Mutating a minibinder against Antitoxin

The target is Antitoxin, with this sequence: MKVTTYSNARSNFRKIIDIVNEDCEPYTITTNTHNAVILSEQDYNSMIETLYLQSTPANAERLQKAIDESTDKNNLLQVEIDLDA

The starting minibinder has this sequence: DSSHFVINIMIQAAQNMVRMVEDPESSDKEIAAQLEKNAKIFAEFIPNLGNFYEKLKRRMEAGDKASVLKMLKAYIPLNEWLKAQ

Predicted complex (target, then binder):
Amino acid sequence: MKVTTYSNARSNFRKIIDIVNEDCEPYTITTNTHNAVILSEQDYNSMIETLYLQSTPANAERLQKAIDESTDKNNLLQVEIDLDA
Amino acid sequence: DSSHFVINIMIQAAQNMVRMVEDPESSDKEIAAQLEKNAKIFAEFIPNLGNFYEKLKRRMEAGDKASVLKMLKAYIPLNEWLKAQ
């Protein structure tokens, strides 16, 4: 997460908006008393969509299966089997 | 519990992409192809995450591997934070 001061943010606000959208990385804006976070609308909506999907286990399982099948050739995800049990 | 299932899928998919991007045996074309697969899968379930992977794919096709890695590495801790809420 990137950090900048209020004064710098005020002077460069359009650039910060462009950066958070282009890099998909939130910016923390610091003041003497409180901090604020700017994140892209895309990241915000993705967080909301994620929380909604967690209420639908069948769809979450379909997502897991699709991800596992798409990465099988690379063997990057493994199901751990307890062989010592 | 099951409430973290979707967030864990998202984190694992991003971690798998980081491993693939950092693997010297992975070609730029293979990385872009996997990013496209992730974009299509997530578009069905979490549309704004599908958009995120599409942006990564476009950056990879432009030869900007460093930006792809940076964006993935920023995405992981954002979702670890969401998981902790």

All structures and binding changes here are computational predictions, not experimental observations.

Round 1. In the starting design, our first baseline, I7 on binder helix 1 rests against target Q54. What does the mutation I7S do?

Result: It is predicted to be neutral, and since only improvements are carried forward, the baseline stands. Serine hydrogen bonds to Q54 through both side chain and backbone, which may offset the lost packing.

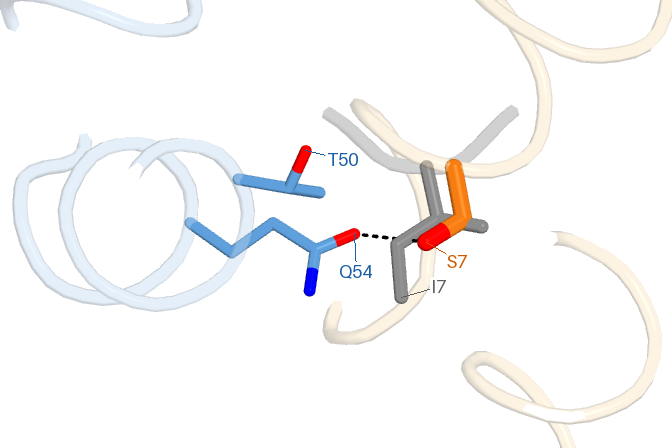
I7S near target T50 and Q54, with the old side chain in gray, the new one in orange and target residues in blue. These views use one predicted model apiece and draw its polar contacts as dashes; the text goes by what most predictions agree on, which may be fewer bonds.

Round 2. Binder A74, on helix 4, touches target E25. How does the bulkier A74V fare?

Result: Predicted binding is about the same. Valine still touches E25, while binder K70 switches its salt bridge from target D23 to E25. The interface seems to trade contacts without a net gain.

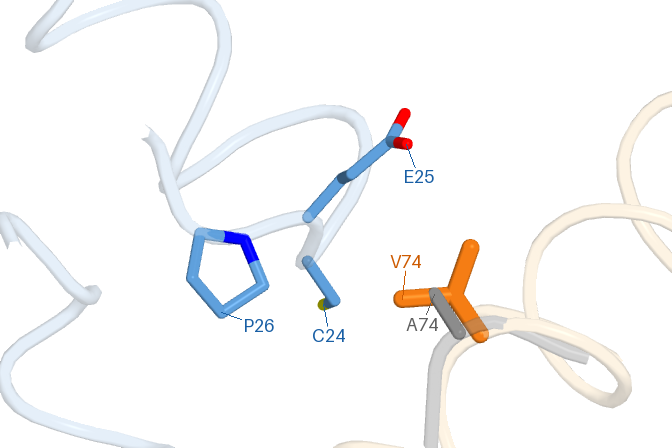
A74V beside target C24, E25 and P26.

Round 3. Binder M10, on helix 1, lies against target T50. What happens with M10V?

Result: The mutation is predicted to be beneficial and joins the baseline. Valine only grazes T50, but binder I46 now reaches that residue, binder V6 gains a backbone hydrogen bond to target Q54, and binder Y75 meets target D43. A shorter side chain may let the surrounding surfaces settle together.

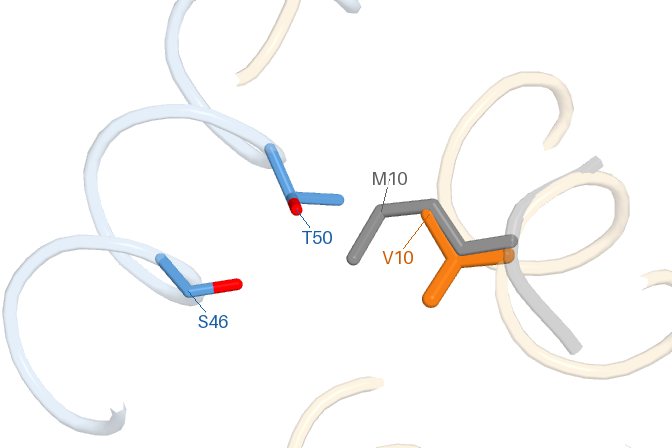
M10V with target S46 and T50.

Round 4. On helix 2, binder F42 contacts the hydrophobic target residues L63 and I67. What comes of enlarging the ring with F42W?

Result: The predicted effect is neutral. Tryptophan keeps L63 but loses I67. Binder N16 and M20 pick up target L76 while other packing slips, so gains and losses probably cancel.

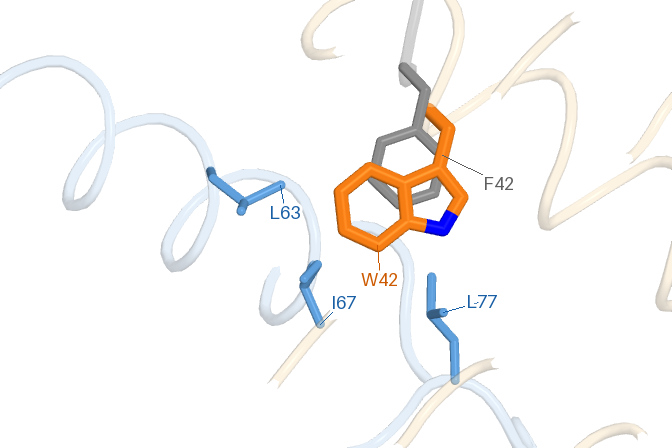
F42W among target L63, I67 and L77.

Round 5. Binder V6, on helix 1, nestles among target T50, L53, Q54 and A60, with a backbone hydrogen bond to Q54. How does V6Q compare?

Result: It is predicted to weaken binding and is dropped. Glutamine retains only L53, and neighboring binder I7 loses its hold on Q54. A longer, polar side chain likely fits poorly where compact valine is tucked away.

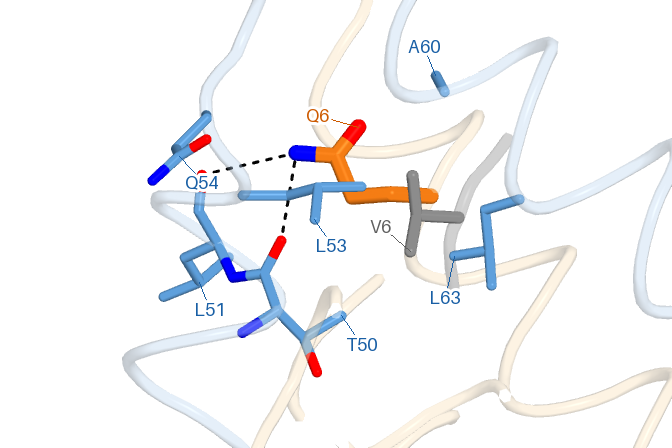
V6Q surrounded by target T50, L51, L53, Q54, A60 and L63.

Round 6. Binder Q34, on helix 2, just brushes target S70 and T71. What does Q34H change?

Result: The swap is predicted to be neutral. Histidine makes no lasting contact with the target, and there was probably little to lose at this point on the rim.

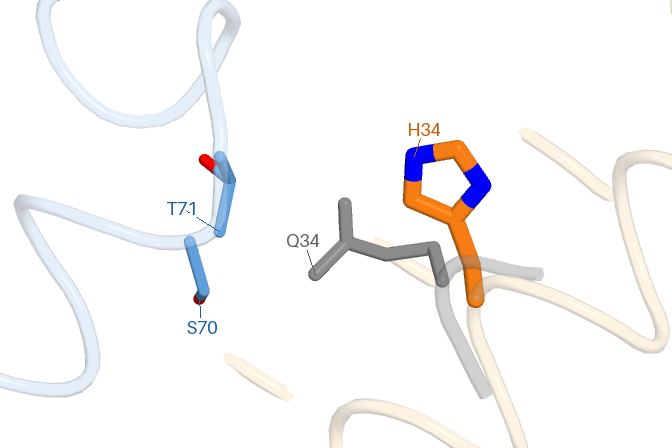
Q34H near target S70 and T71.

Round 7. Binder E44, also on helix 2, forms a salt bridge with target R62. What follows from E44Y?

Result: Binding is predicted to stay about level, so glutamate remains. Tyrosine cannot form the salt bridge and hardly reaches R62. The ion pair appears dispensable, perhaps because water competes for both charges.

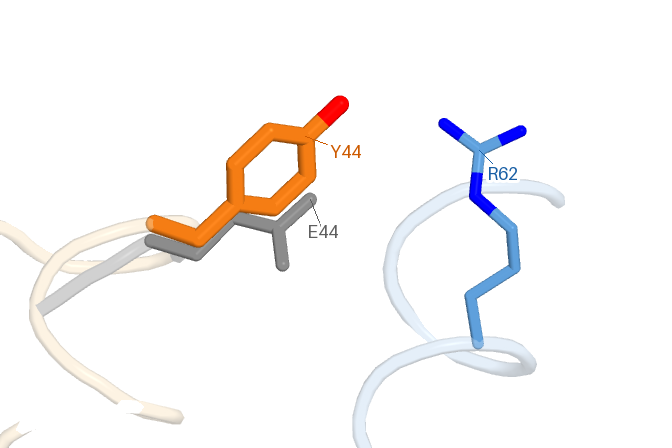
E44Y opposite target R62.

Round 8. Next along helix 2, binder F45 sits against target L53, N59, R62 and L63. How does the interface respond to F45E?

Result: This mutation is predicted to be deleterious. Glutamate keeps L53 and forms a salt bridge with R62, but loses N59 and L63, and binder I46 parts from target T50. The new charge pair apparently cannot replace the broad nonpolar surface of the ring.

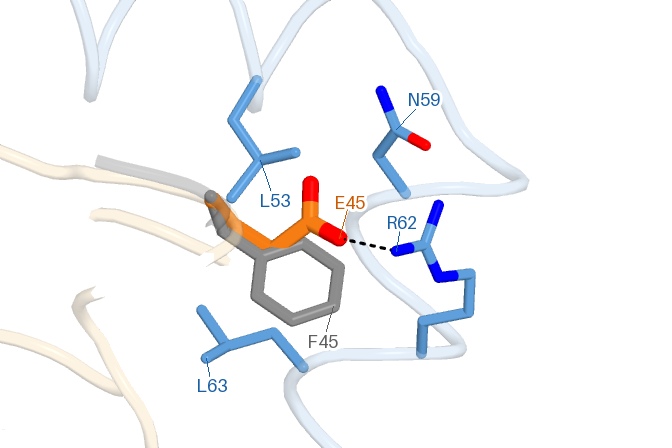
F45E with target L53, N59, R62 and L63.

Round 9. Binder N51, on helix 3, has only a glancing contact with target Q42. What does N51Y do?

Result: Predicted binding is essentially unchanged. Despite its size, tyrosine also just skims Q42, suggesting that this position offers little access to the target.

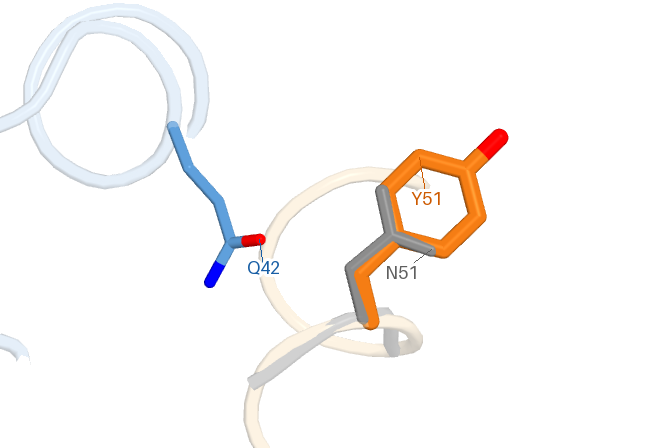
N51Y beside target Q42.

Round 10. Binder P47, at the start of helix 3, leans on target E49. What is the effect of P47R?

Result: It is predicted to weaken binding greatly and is discarded. The variant cannot be placed reliably on the target, so there are no contacts to explain the loss. Arginine might seem a natural partner for E49, but proline's rigid backbone may be needed to shape the entry into this helix.

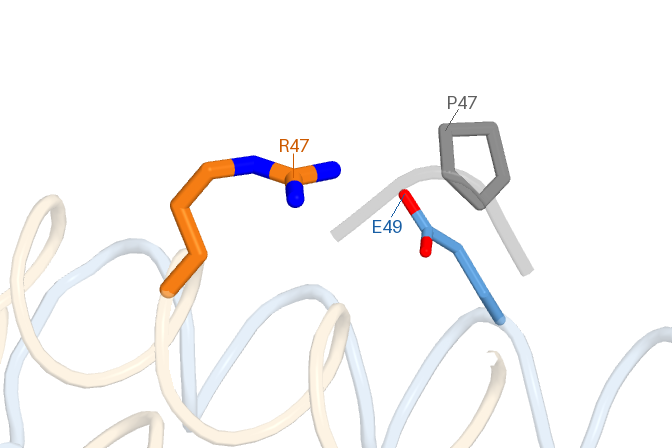
P47R near target E49, with the variant laid onto the baseline's pose.

Round 11. Binder Y75, on helix 4, touches target D43 and hydrogen bonds to target S46. How does Y75K fare?

Result: Y75K is predicted to strengthen binding and joins M10V in the baseline. Lysine gives up the hydrogen bond and forms a salt bridge with D43. A flexible, positive side chain probably suits that carboxylate better than an aromatic ring does.

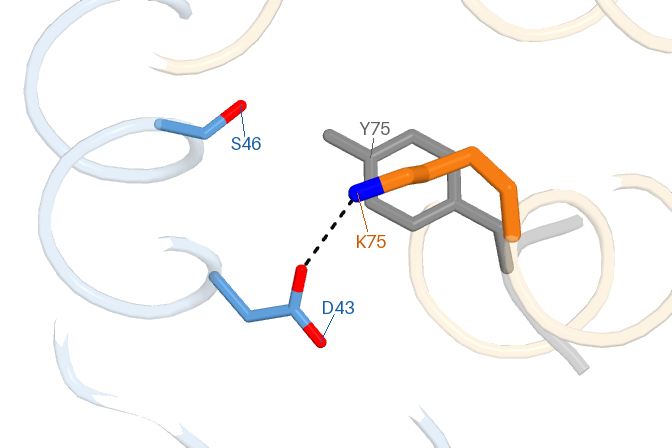
Y75K with target D43 and S46.

Round 12. D1, in the loop that begins the binder, has no consistent contact with the target. What happens with D1W?

Result: The prediction is neutral, and aspartate stays. Tryptophan settles against target P57 and A60, and binder F5 gains a backbone hydrogen bond to target Q54. The cost of ordering a loose chain end may cancel these gains.

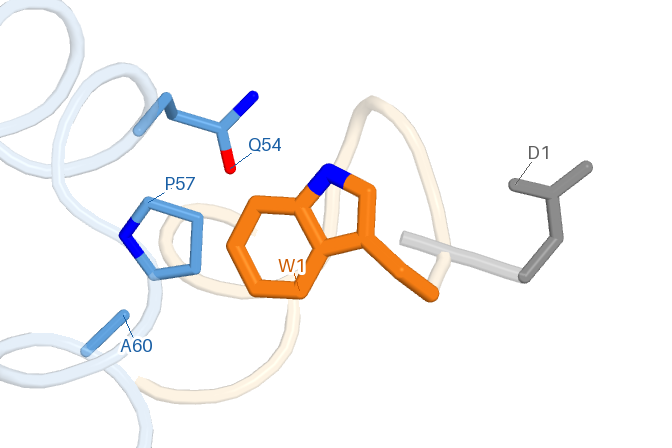
D1W near target Q54, P57 and A60, with the old binder laid onto the new pose.

Round 13. Binder L82, late in helix 4, lies against target M47 and L51. What does L82K do there?

Result: Weaker binding is predicted. Lysine finds no stable partner, binder L78 loses target P26, and binder V6 and I7 lose their backbone hydrogen bonds to target Q54. A charge likely fits this greasy patch poorly, loosening the interface beyond the mutated site.

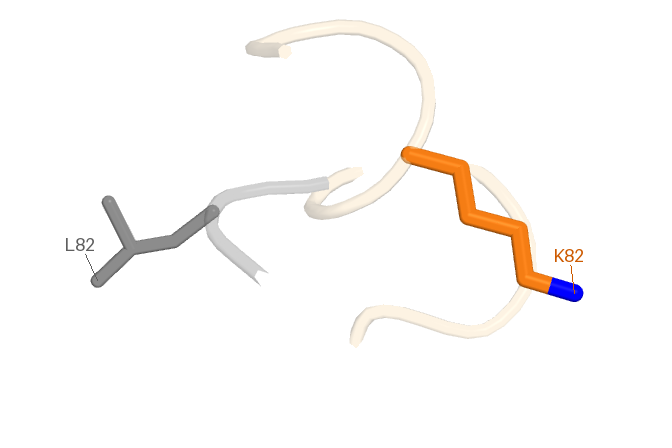
L82K, with the old binder laid onto the new pose and no target residue near enough to draw.

Round 14. Binder E44 on helix 2 still pairs with target R62. What comes of reversing its charge with E44K?

Result: The reversal is predicted to be strongly deleterious, and no trustworthy bound arrangement emerges. Since tyrosine is tolerated here, losing the salt bridge is unlikely to be the whole cause. Repulsion between lysine and R62 is a more plausible inference.

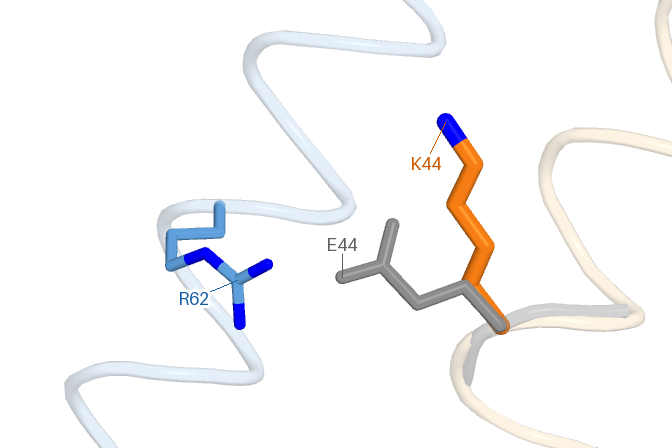
E44K beside target R62, with the variant superimposed on the baseline's pose.

Round 15. Binder N48, on helix 3, contacts target Q42, N45, S46 and E49, with side-chain and backbone hydrogen bonds to E49. How does N48R compare?

Result: It is predicted to be neutral. Arginine keeps the same neighbors and the backbone bond, while a salt bridge to E49 replaces the side-chain hydrogen bond. One polar interaction seems to stand in for the other.

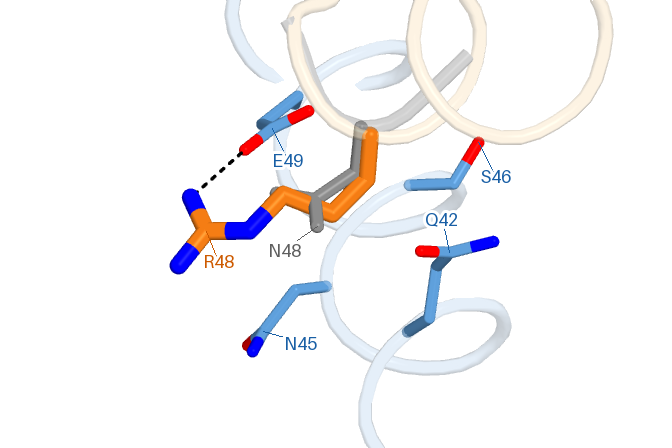
N48R among target Q42, N45, S46 and E49.

Round 16. Back on helix 4, binder L82 contacts target M47 and L51. What about L82F?

Result: Predicted binding holds steady, and leucine stays. Phenylalanine keeps both partners and adds target T50, but binder I46 loses T50 and binder W81 loses M47. Taken with L82K, this suggests that hydrophobic character matters more here than exact shape.

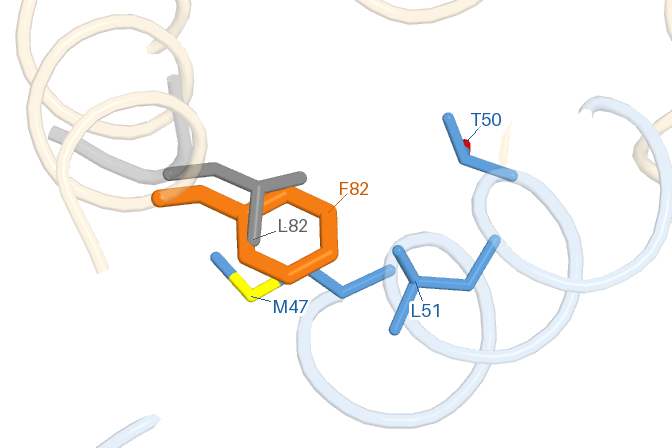
L82F with target M47, T50 and L51.

Round 17. Binder N51, on helix 3, lies just within reach of target Q42. What does N51M change?

Result: A neutral effect is predicted. Methionine, like tyrosine before it, makes only marginal contact with Q42, consistent with a position at the edge of the interface.

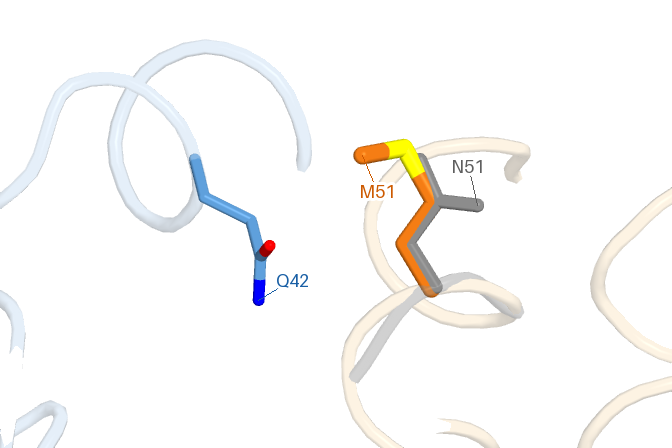
N51M next to target Q42.

Round 18. Binder P77 sits within helix 4 and makes no sustained contact with the target. What is the effect of P77R?

Result: It is predicted to strengthen binding greatly and enters the baseline. Arginine forms a salt bridge with target E25 and a hydrogen bond to the backbone of target L83. Binder Q15 and V18 also meet target I81, and binder F5 gains a backbone hydrogen bond to target Q54, although binder W81 loses target M47. The new contacts probably contribute, and removing a proline from inside a helix may help too. This mutation cannot separate the two effects.

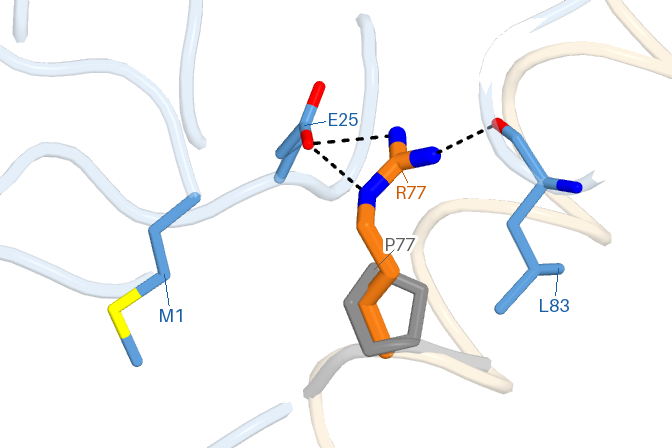
P77R with target M1, E25 and L83.

Round 19. Binder L78, on helix 4, fits against target P26, D43 and M47. How does L78R fare?

Result: The change is predicted to be deleterious and is not kept. Arginine still touches P26 and M47 but loses D43, despite their opposite charges. Binder F5 loses its backbone hydrogen bond to target Q54, and binder W81 leaves target M1. The likely cost is an unpaired charge in largely nonpolar surroundings.

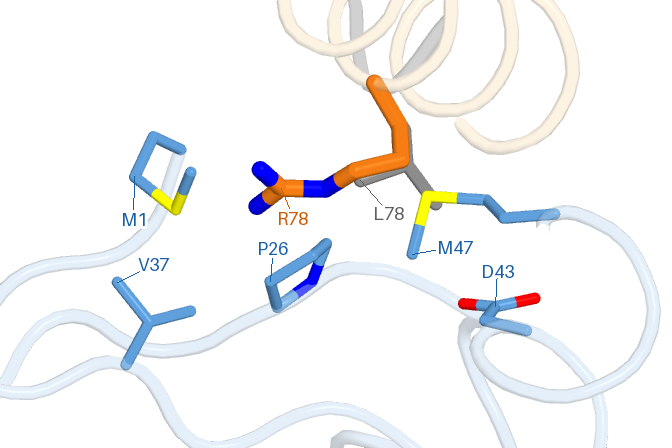
L78R among target M1, P26, V37, D43 and M47.

The best design carries M10V, Y75K and P77R, and is predicted to bind far better than the start. Its sequence is: DSSHFVINIVIQAAQNMVRMVEDPESSDKEIAAQLEKNAKIFAEFIPNLGNFYEKLKRRMEAGDKASVLKMLKAKIRLNEWLKAQ

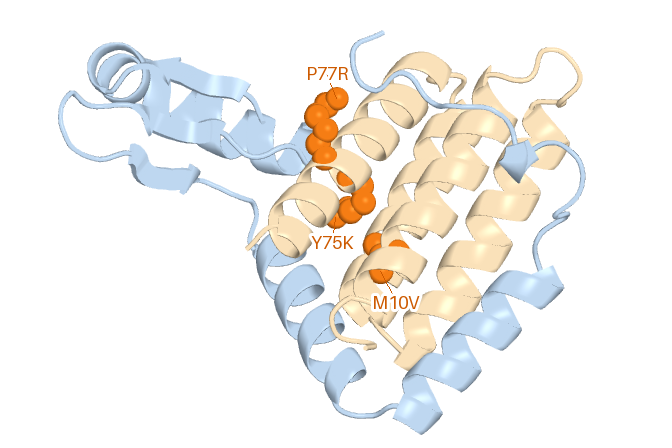
The whole final complex, with the target in pale blue, the binder in pale orange and the side chains from M10V, Y75K and P77R as orange spheres.

What does this target want from a binder? The predictions favor nonpolar side chains at the main packing sites: compact binder V6 against target T50, L53 and Q54, aromatic binder F45 against target L53 and L63, and binder L78 and L82 on the patch around target M47. Leucine and phenylalanine serve about equally at binder position 82. At binder position 10, valine is preferred to methionine even though it touches the target less.

Around that packing, the predictions favor positive residues that actually reach acidic partners, with binder K75 facing target D43 and binder R77 facing target E25. Binder position 48 accepts asparagine or arginine beside target E49, and binder position 44 accepts glutamate or tyrosine beside target R62. The substitutions tried at binder positions 1, 7, 34, 42, 51 and 74 make little predicted difference, even when they add contacts.

The predictions argue against putting glutamine at binder position 6, introducing charge at the packing positions 45, 78 and 82, and above all replacing binder P47 with arginine or placing lysine at position 44 opposite target R62.